# Tuning a nanobody against a BlaI/MecI/CopY family regulator

A proline sits in a loop just ahead of an acid-rich helix, marking the site on this target, a BlaI/MecI/CopY family transcriptional regulator from Cruoricaptor ignavus. All structures and binding effects described here came from computational prediction, with none measured in a laboratory.

Target sequence: MEKLTPAEEHLMLLFWELGEFYLKDAMAALPEPKLHQNTVSTYLKILTKKGFLHAEKEGRLMRYTTAKPREIYANELLDHLIKNYFGGDFDLIQMSYSQHQRPLAKTENSAVSNFLEELTSGKKSKTKKKKKSKK

Starting nanobody: QVQLVESGGGLVQAGGSLRLSCAASGFTYIPTYMAWYRQAPGKEREWVAAINVADGTTKYADSVKGRFTISRDNAKNTVYLQMNSLKPEDTAVYYCYVLANGNYWGQGTQVTVSA

Computed backbone of the complex, before any changes:
């Protein structure tokens, strides 16, 4: 899969919110201190080549639209993490996270959070072995 | 429990058309996205098209935009990929994908486009 560098990811998080935009709109959405316009233009070309944006020429302007949806990319990252760091076992992610007891920051993407919670809490049919010590 | 059943693959000459179908069943949660991926021999699997279930918005990889159309039938919970103006480069195994309470993949259907 095509992966975003940290800088590219930061920009795509902004561009997914815009949906459709011109370079001027991208510049207006940047936080301070702003990247130089030539730098942003270069990133727009890179992101288009990686399949995250479409670019359509409108006269002298280029209109950008998002291509691969944020949710699709997020799940590709999750699949990558599971396969390469957790042996294809999603339950190992939950176990690792619980052992470190790190507070999970709330996100605007509540559907993804609910989805992950449902996966980890799943229908369990595991037989609970109660230790009954008779001594 | 969740099942994705793909159909519509086959052999077609360049310039031809195919329509892939993916019937989804067994979901207890509303899907958020339905999509198609493809994998050519010796290459990584790549995203082709997606449809947002809530608002019907469609998105396409640059290589297929204008030639392929993703759509769905709410009544049958089926997603389609209409593939027009097929090229030999479109030859691949095509996988249905559904994002719901999990990531769900079909087993794939072969599409072969001959010169």
């Amino acid at each position: 899969m095509e992966k975003l560098t940290p800088a590219e990811e930061h920009l795509m998080l902004l561009f997914w919110e815009l949906g459709e935009f011109y370079l001027k709109d991208a510049m207006a959405a940047l936080p301070e201190p702003k990247l130089h316009q030539n730098t942003v233009s270069t990133y727009l070309k890179i992101l288009t080549k990686k399949g995250f944006l479409h670019a359509e020429k409108e006269g002298r302007l280029m209109r950008y639209t998002t291509a691969k949806p944020r949710e699709i990319y997020a799940n590709e990252l999750l699949d990558h993490l599971i396969k390469n760091y957790f042996g294809g076992d999603f339950d190992l992610i939950q176990m690792s996270y619980s052992q470190h007891q790190r507070p999970l920051a709330k996100t605007e993407n509540s559907a993804v959070s609910n989805f992950l919670e449902e996966l980890t809490s799943g229908k369990k049919s595991k037989t609970k072995k109660k230790k009954k010590s008779k001594k | 429990q969740v099942q994705l059943v793909e159909s519509g693959g086959g052999l077609v000459q360049a310039g031809g058309s195919l329509r892939l179908s993916c019937a989804a069943s067994g979901f207890t949660y509303i899907p958020t996205y339905m999509a198609w991926y493809r994998q050519a021999p010796g290459k990584e699997r790549e995203w082709v098209a997606a449809i947002n279930v809530a608002d019907g918005t469609t998105k396409y990889a640059d290589s297929v935009k204008g030639r392929f159309t993703i759509s769905r039938d709410n009544a049958k919970n089926t997603v389609y990929l209409q593939m027009n103006s097929l090229k030999p480069e479109d030859t691949a195994v095509y996988y249905c994908y559904v994002l719901a309470n999990g990531n769900y993949w079909g087993q794939g259907t072969q599409v072969t486009v001959s010169a």

Numbering runs sequentially along each chain, without an antibody scheme. Initially, the nanobody's framework residue Trp47 lay against target Ala67, Lys68, Pro69 and Ile72, while its CDR3 reached the helix. Each trial mutated the best nanobody so far, called the template.

## Trial 1: Tyr33Arg/Gly102Tyr

In CDR1, Tyr33 rested against target Pro69 and Glu71, hydrogen-bonding to the latter. Gly102 in CDR3 had no stable contact. The variant ranked lower and could not be placed reliably. Arginine might have complemented the glutamate, but losing the ring beside the proline may have mattered more; the mutations were not separated.

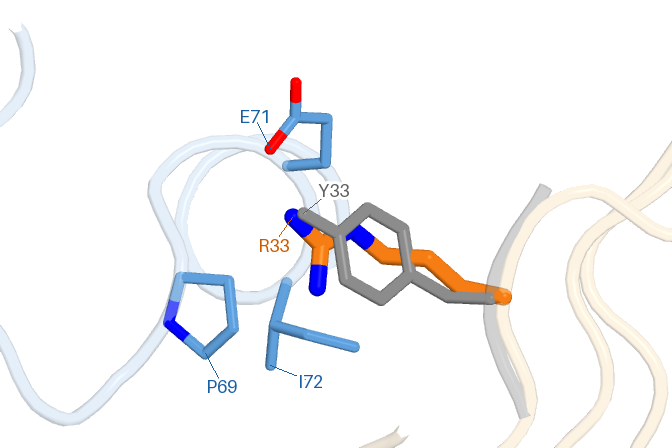
Tyr33Arg overlaid on the template's pose near target Pro69, Glu71 and Ile72, with the old side chain gray, the new one orange and target residues blue. Here and below, any dashes link polar atoms that lie close in one sampled model; the description keeps to bonds found in a majority of the models.

## Trial 2: Tyr33Lys/Ala100Phe

Tyr33 again gave up its contacts with target Pro69 and Glu71, while CDR3's Ala100 had no consistent partner. The predicted effect was negative, with no dependable pose. A flexible lysine probably replaced the flat ring poorly, though the phenylalanine could also have contributed.

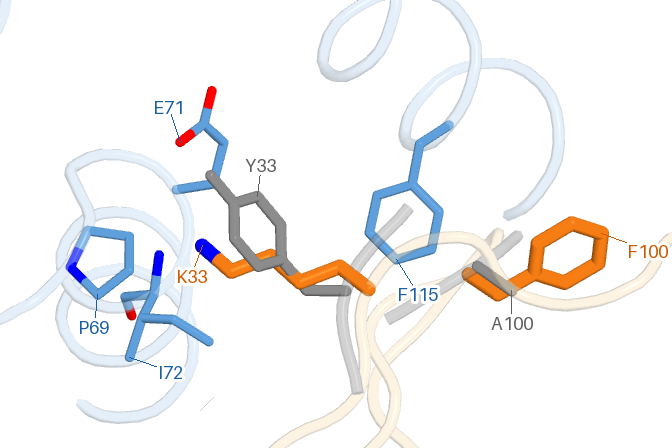
Tyr33Lys/Ala100Phe overlaid on the template's pose, with target Pro69, Glu71, Ile72 and Phe115.

## Trial 3: Tyr33Asp

This time only Tyr33, the partner of target Pro69 and Glu71, changed. The calculation disfavored the mutation and left the pose uncertain. Aspartate likely offered too little surface to the proline while bringing negative charge near the glutamate.

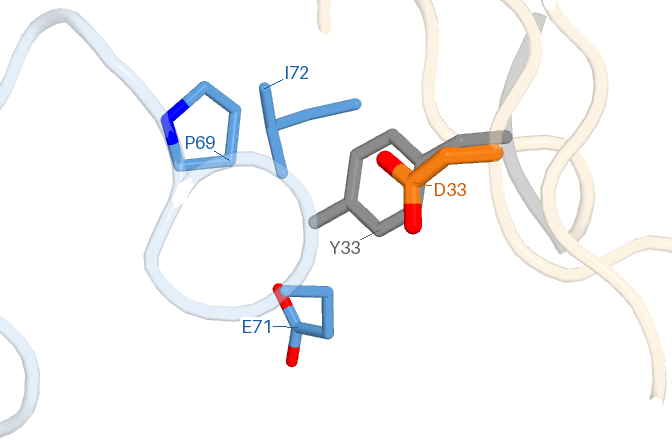
Tyr33Asp beside target Pro69, Glu71 and Ile72.

## Trial 4: Ala50Leu

The methyl group of CDR2's Ala50 touched target Pro69 and Ile72. With leucine, the nanobody was a poorer predicted binder and lacked a reliable pose. Although hydrophobic like these neighbors, the branched side chain may have had an unsuitable shape.

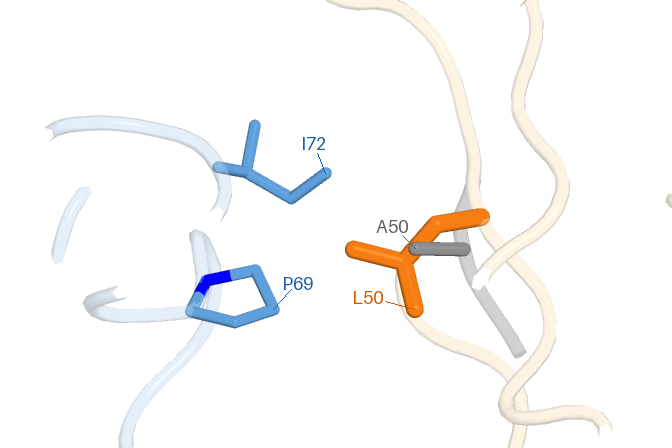
Ala50Leu near target Pro69 and Ile72.

## Trial 5: Ala100Val

Ala100 in CDR3 made no lasting contact with the target. The valine variant ranked lower, and its placement was unresolved. Contacts did not explain this; an effect on loop shape was one possibility.

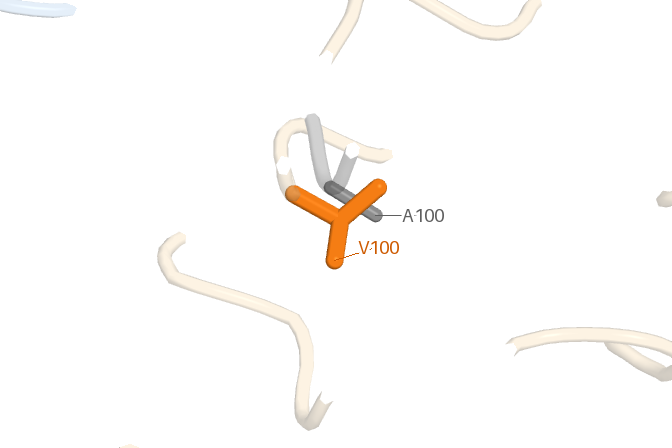
Ala100Val, with no target residue close enough to draw.

## Trial 6: Tyr29Ser/Gly102Tyr

Neither Tyr29 in CDR1 nor Gly102 in CDR3 engaged the target consistently. The predicted effect was strongly positive, and this variant became the template. Ser29 remained uninvolved, while Tyr102 grazed target Phe90. An aromatic ring suits that hydrophobic neighbor, but such a light contact hardly explained so large a gain, and neither mutation was tested alone.

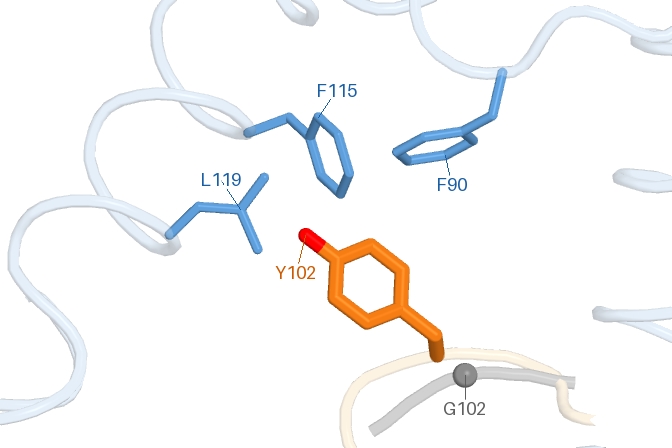
Gly102Tyr with target Phe90, Phe115 and Leu119.

## Trial 7: Lys59Tyr/Asn103Asp

CDR2's Lys59 touched target Pro69 and hydrogen-bonded to the backbone of target Thr66. CDR3's Asn103 now formed hydrogen bonds with target Asn75 and Asp79. The pair ranked far lower, yielding no trustworthy pose. Aspartate would have lost the amide's donor group and faced a like charge, a plausible penalty, though the bulky tyrosine may have shared responsibility.

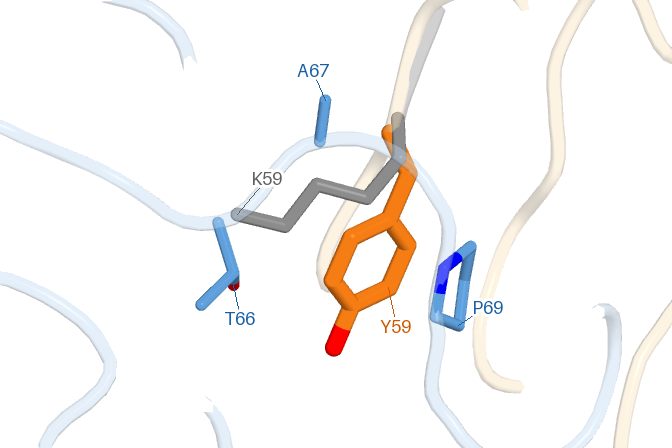
Lys59Tyr near target Thr66, Ala67 and Pro69.

## Trial 8: Tyr97Arg

Tyr97, at the base of CDR3, leaned against target Ile72. Arginine was favored by the calculation and entered the template. It formed a salt bridge with target Asp79, while the nanobody's Asn103 lost its hydrogen bond to that residue. A long, positive side chain apparently suited this acidic stretch well enough to outweigh the lost contacts.

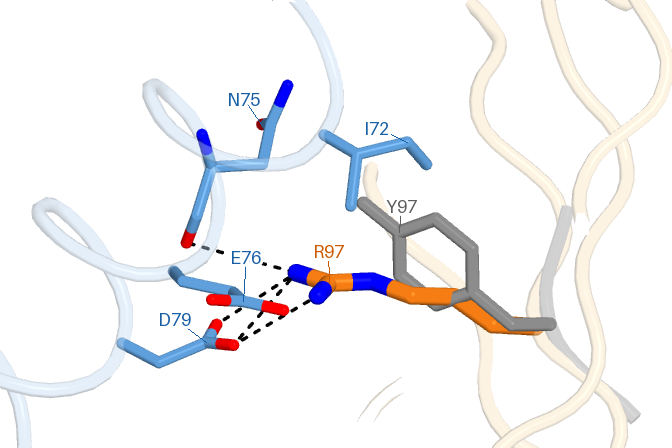
Tyr97Arg with target Ile72, Asn75, Glu76 and Asp79.

## Trial 9: Tyr33Ile/Asp55Gly/Arg97Tyr

Tyr33 covered target Pro69, Glu71 and Ile72, retaining its hydrogen bond, and Arg97 paired with target Asp79. CDR2's Asp55 had no regular partner. The result was a much poorer predicted binder with no credible pose. Removing both the ring at 33 and the salt bridge probably weakened separate parts of the interface.

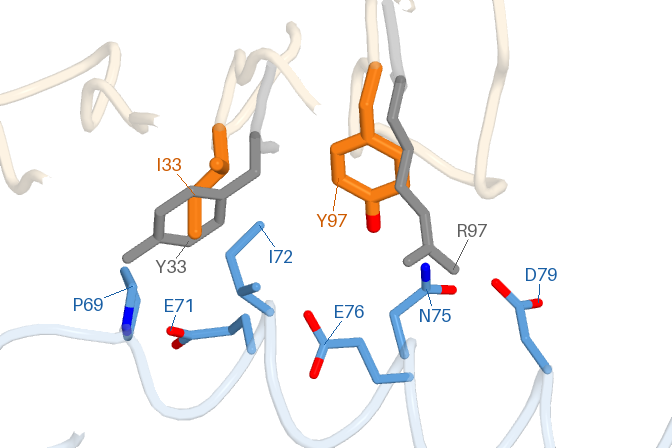
Tyr33Ile and Arg97Tyr with target Pro69, Glu71, Ile72, Asn75, Glu76 and Asp79.

## Trial 10: Arg97Tyr/Ala100Gly/Asn103Glu

Within CDR3, Arg97 bridged to target Asp79, Asn103 hydrogen-bonded to target Asn75, and Ala100 had no stable contact. The calculation strongly disfavored the combination and could not settle its position. Removing a positive charge and adding a negative one likely clashed with the acidic helix; glycine may also have loosened the loop.

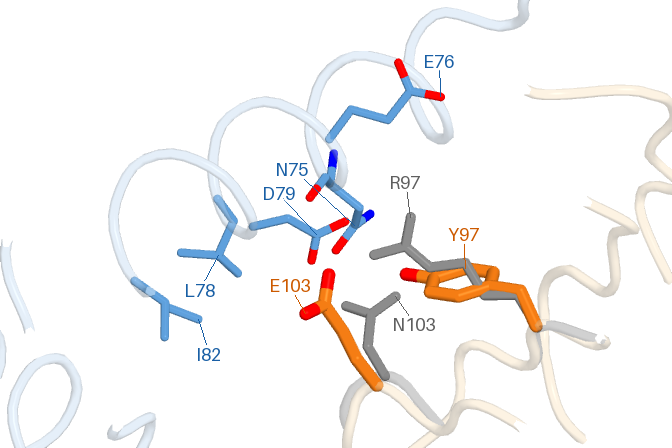
Arg97Tyr and Asn103Glu overlaid on the template's pose near target Asn75, Glu76, Leu78, Asp79 and Ile82.

## Trial 11: Leu99Met/Asn103Tyr

Both CDR3 residues lay against target Asn75, with Asn103 also hydrogen-bonding to it. The predicted effect was negative. The pose shifted, with Met99 touching target Ile72 and Asn75, and Tyr103 touching target Asn75 and Leu78. The added hydrophobic contact apparently did not compensate for the repositioning or the lost hydrogen bond.

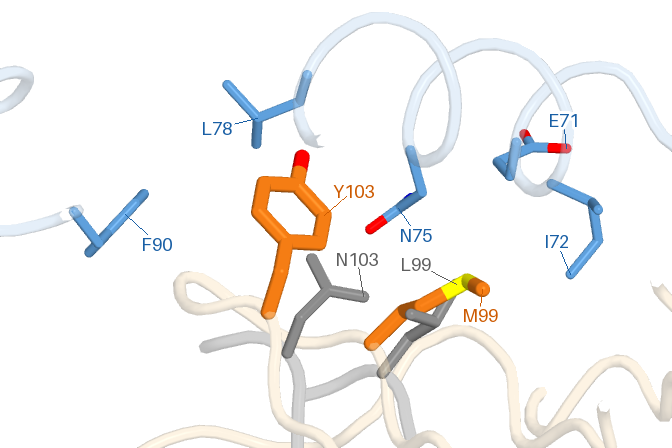
Leu99Met/Asn103Tyr with target Glu71, Ile72, Asn75, Leu78 and Phe90.

## Trial 12: Tyr33His/Ala50Phe/Tyr102Gln

Tyr33 spanned target Pro69, Glu71 and Ile72, Ala50 met target Ile72, and Tyr102 rested on target Phe90. The variant ranked lower.

His33 kept only its contact with target Glu71, without the hydrogen bond, and Gln102 moved to target Leu78. Phe50 fitted against target Pro69 and Ile72, so a larger residue could be accommodated in this combination. The nanobody's Tyr37 and Leu99 also reached target Ile72, but its Asn103 lost the bond to target Asn75. The losses seemingly outweighed the extra packing.

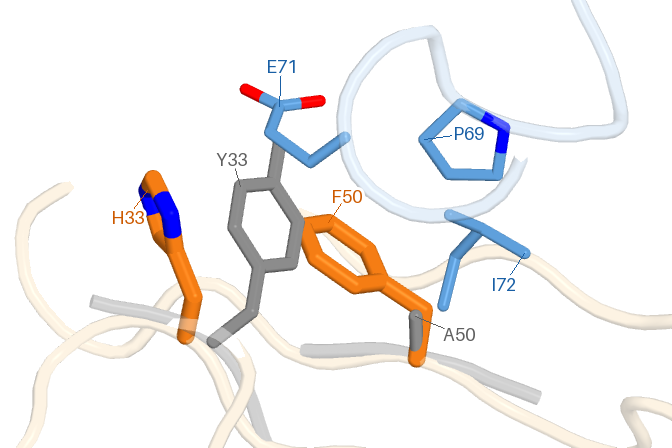
Ala50Phe and Tyr33His beside target Pro69, Glu71 and Ile72.

## Trial 13: Arg97Gly/Asn103Ser

Arg97 supplied the salt bridge to target Asp79, and Asn103 the hydrogen bond to target Asn75. Replacing both had a large negative predicted effect and left no reliable pose. Glycine offered neither charge nor packing surface, making it the likelier cause, although it was not isolated.

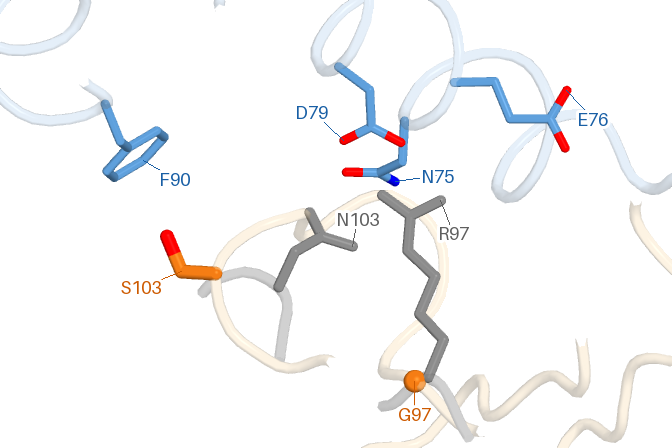
Arg97Gly/Asn103Ser overlaid on the template's pose near target Asn75, Glu76, Asp79 and Phe90.

## Trial 14: Lys59Ser/Tyr102Val/Asn103Ser

Lys59 contacted target Pro69 and the Thr66 backbone, Tyr102 met target Phe90, and Asn103 bonded to target Asn75. The variant ranked higher and became the template.

Ser59 still touched target Pro69, Val102 kept the contact with target Phe90, and Ser103 only brushed target Asn75. The hydrogen bonds from 59 and 103 disappeared, and the nanobody's Thr32 took over from Tyr33 in bonding to target Glu71. Smaller side chains may have allowed a closer fit, but the contacts did not clearly explain the gain or single out a mutation.

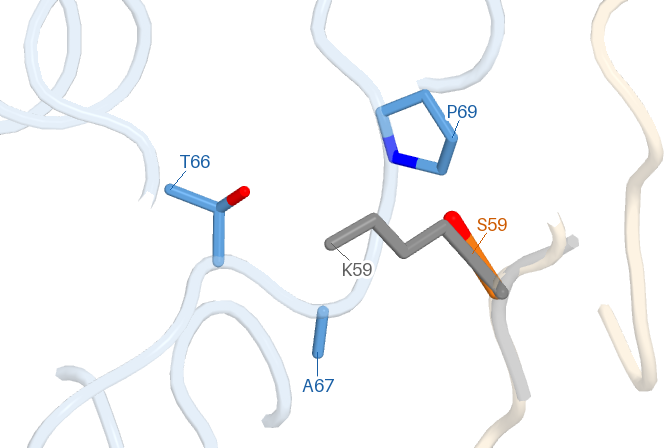
Lys59Ser near target Thr66, Ala67 and Pro69.

## Trial 15: Tyr33Leu/Ala50Leu/Leu99Tyr

Tyr33 lay across target Pro69, Glu71 and Ile72, Ala50 touched target Ile72, and Leu99 met target Glu71 and Asn75. The combination was heavily disfavored by the calculation, with its placement uncertain. It removed the ring at 33 and repeated the leucine disfavored at 50, either of which could have disturbed the fit.

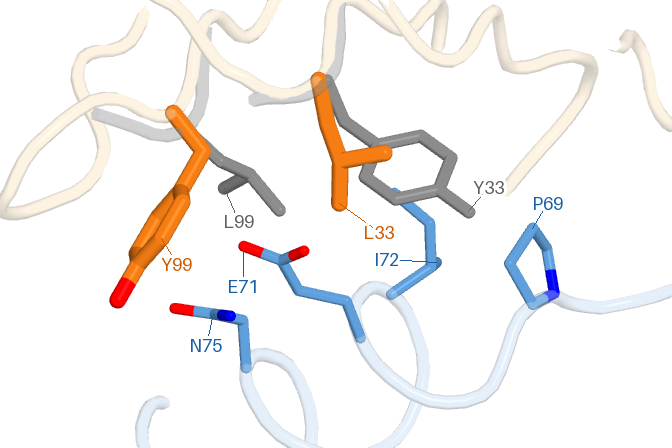
Leu99Tyr and Tyr33Leu overlaid on the template's pose near target Pro69, Glu71, Ile72 and Asn75.

## The resulting design

The best design came from trial 14 and carried Tyr29Ser/Lys59Ser/Tyr97Arg/Gly102Val/Asn103Ser relative to the start. It was a far better predicted binder than the starting nanobody, with a moderately confident interface.

Final nanobody: QVQLVESGGGLVQAGGSLRLSCAASGFTSIPTYMAWYRQAPGKEREWVAAINVADGTTSYADSVKGRFTISRDNAKNTVYLQMNSLKPEDTAVYYCRVLANVSYWGQGTQVTVSA

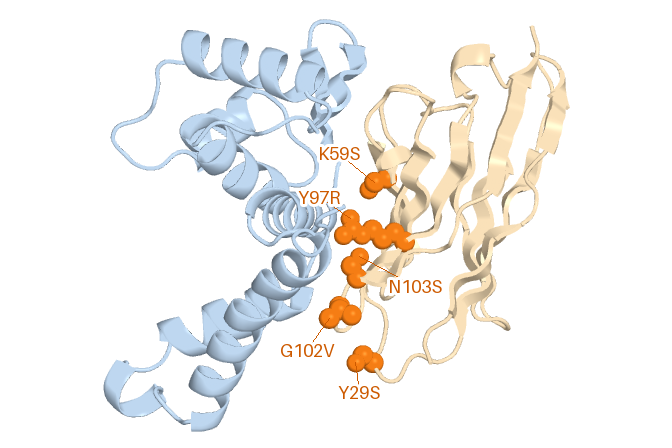
The final complex, with the target pale blue, the nanobody pale orange and side chains differing from the start as orange spheres.

## What this target wants

The predictions favored covering target Pro69 and Ile72 with the nanobody's Tyr33 and Trp47, with Ala50 alongside. They favored arginine at 97 opposite target Asp79, the only gain traced to a single mutation. The best design also placed Leu99 against target Glu71 and Asn75, a hydrophobic residue at 102 against target Phe90, and small serines at 59 and 103.

Polar contacts completed the modelled interface: nanobody Thr32 bonded to target Glu71, Tyr37 to target Glu76, Glu44 to the target's Met1 backbone, and Asp62 and the Tyr60 backbone to target His54. These nanobody positions, like Trp47, were never varied.

The calculations argued against replacing Tyr33, Ala100 or Arg97, introducing leucine at 50, or placing acidic residues at 103 beside the acidic helix, although much of that evidence came from combined mutations.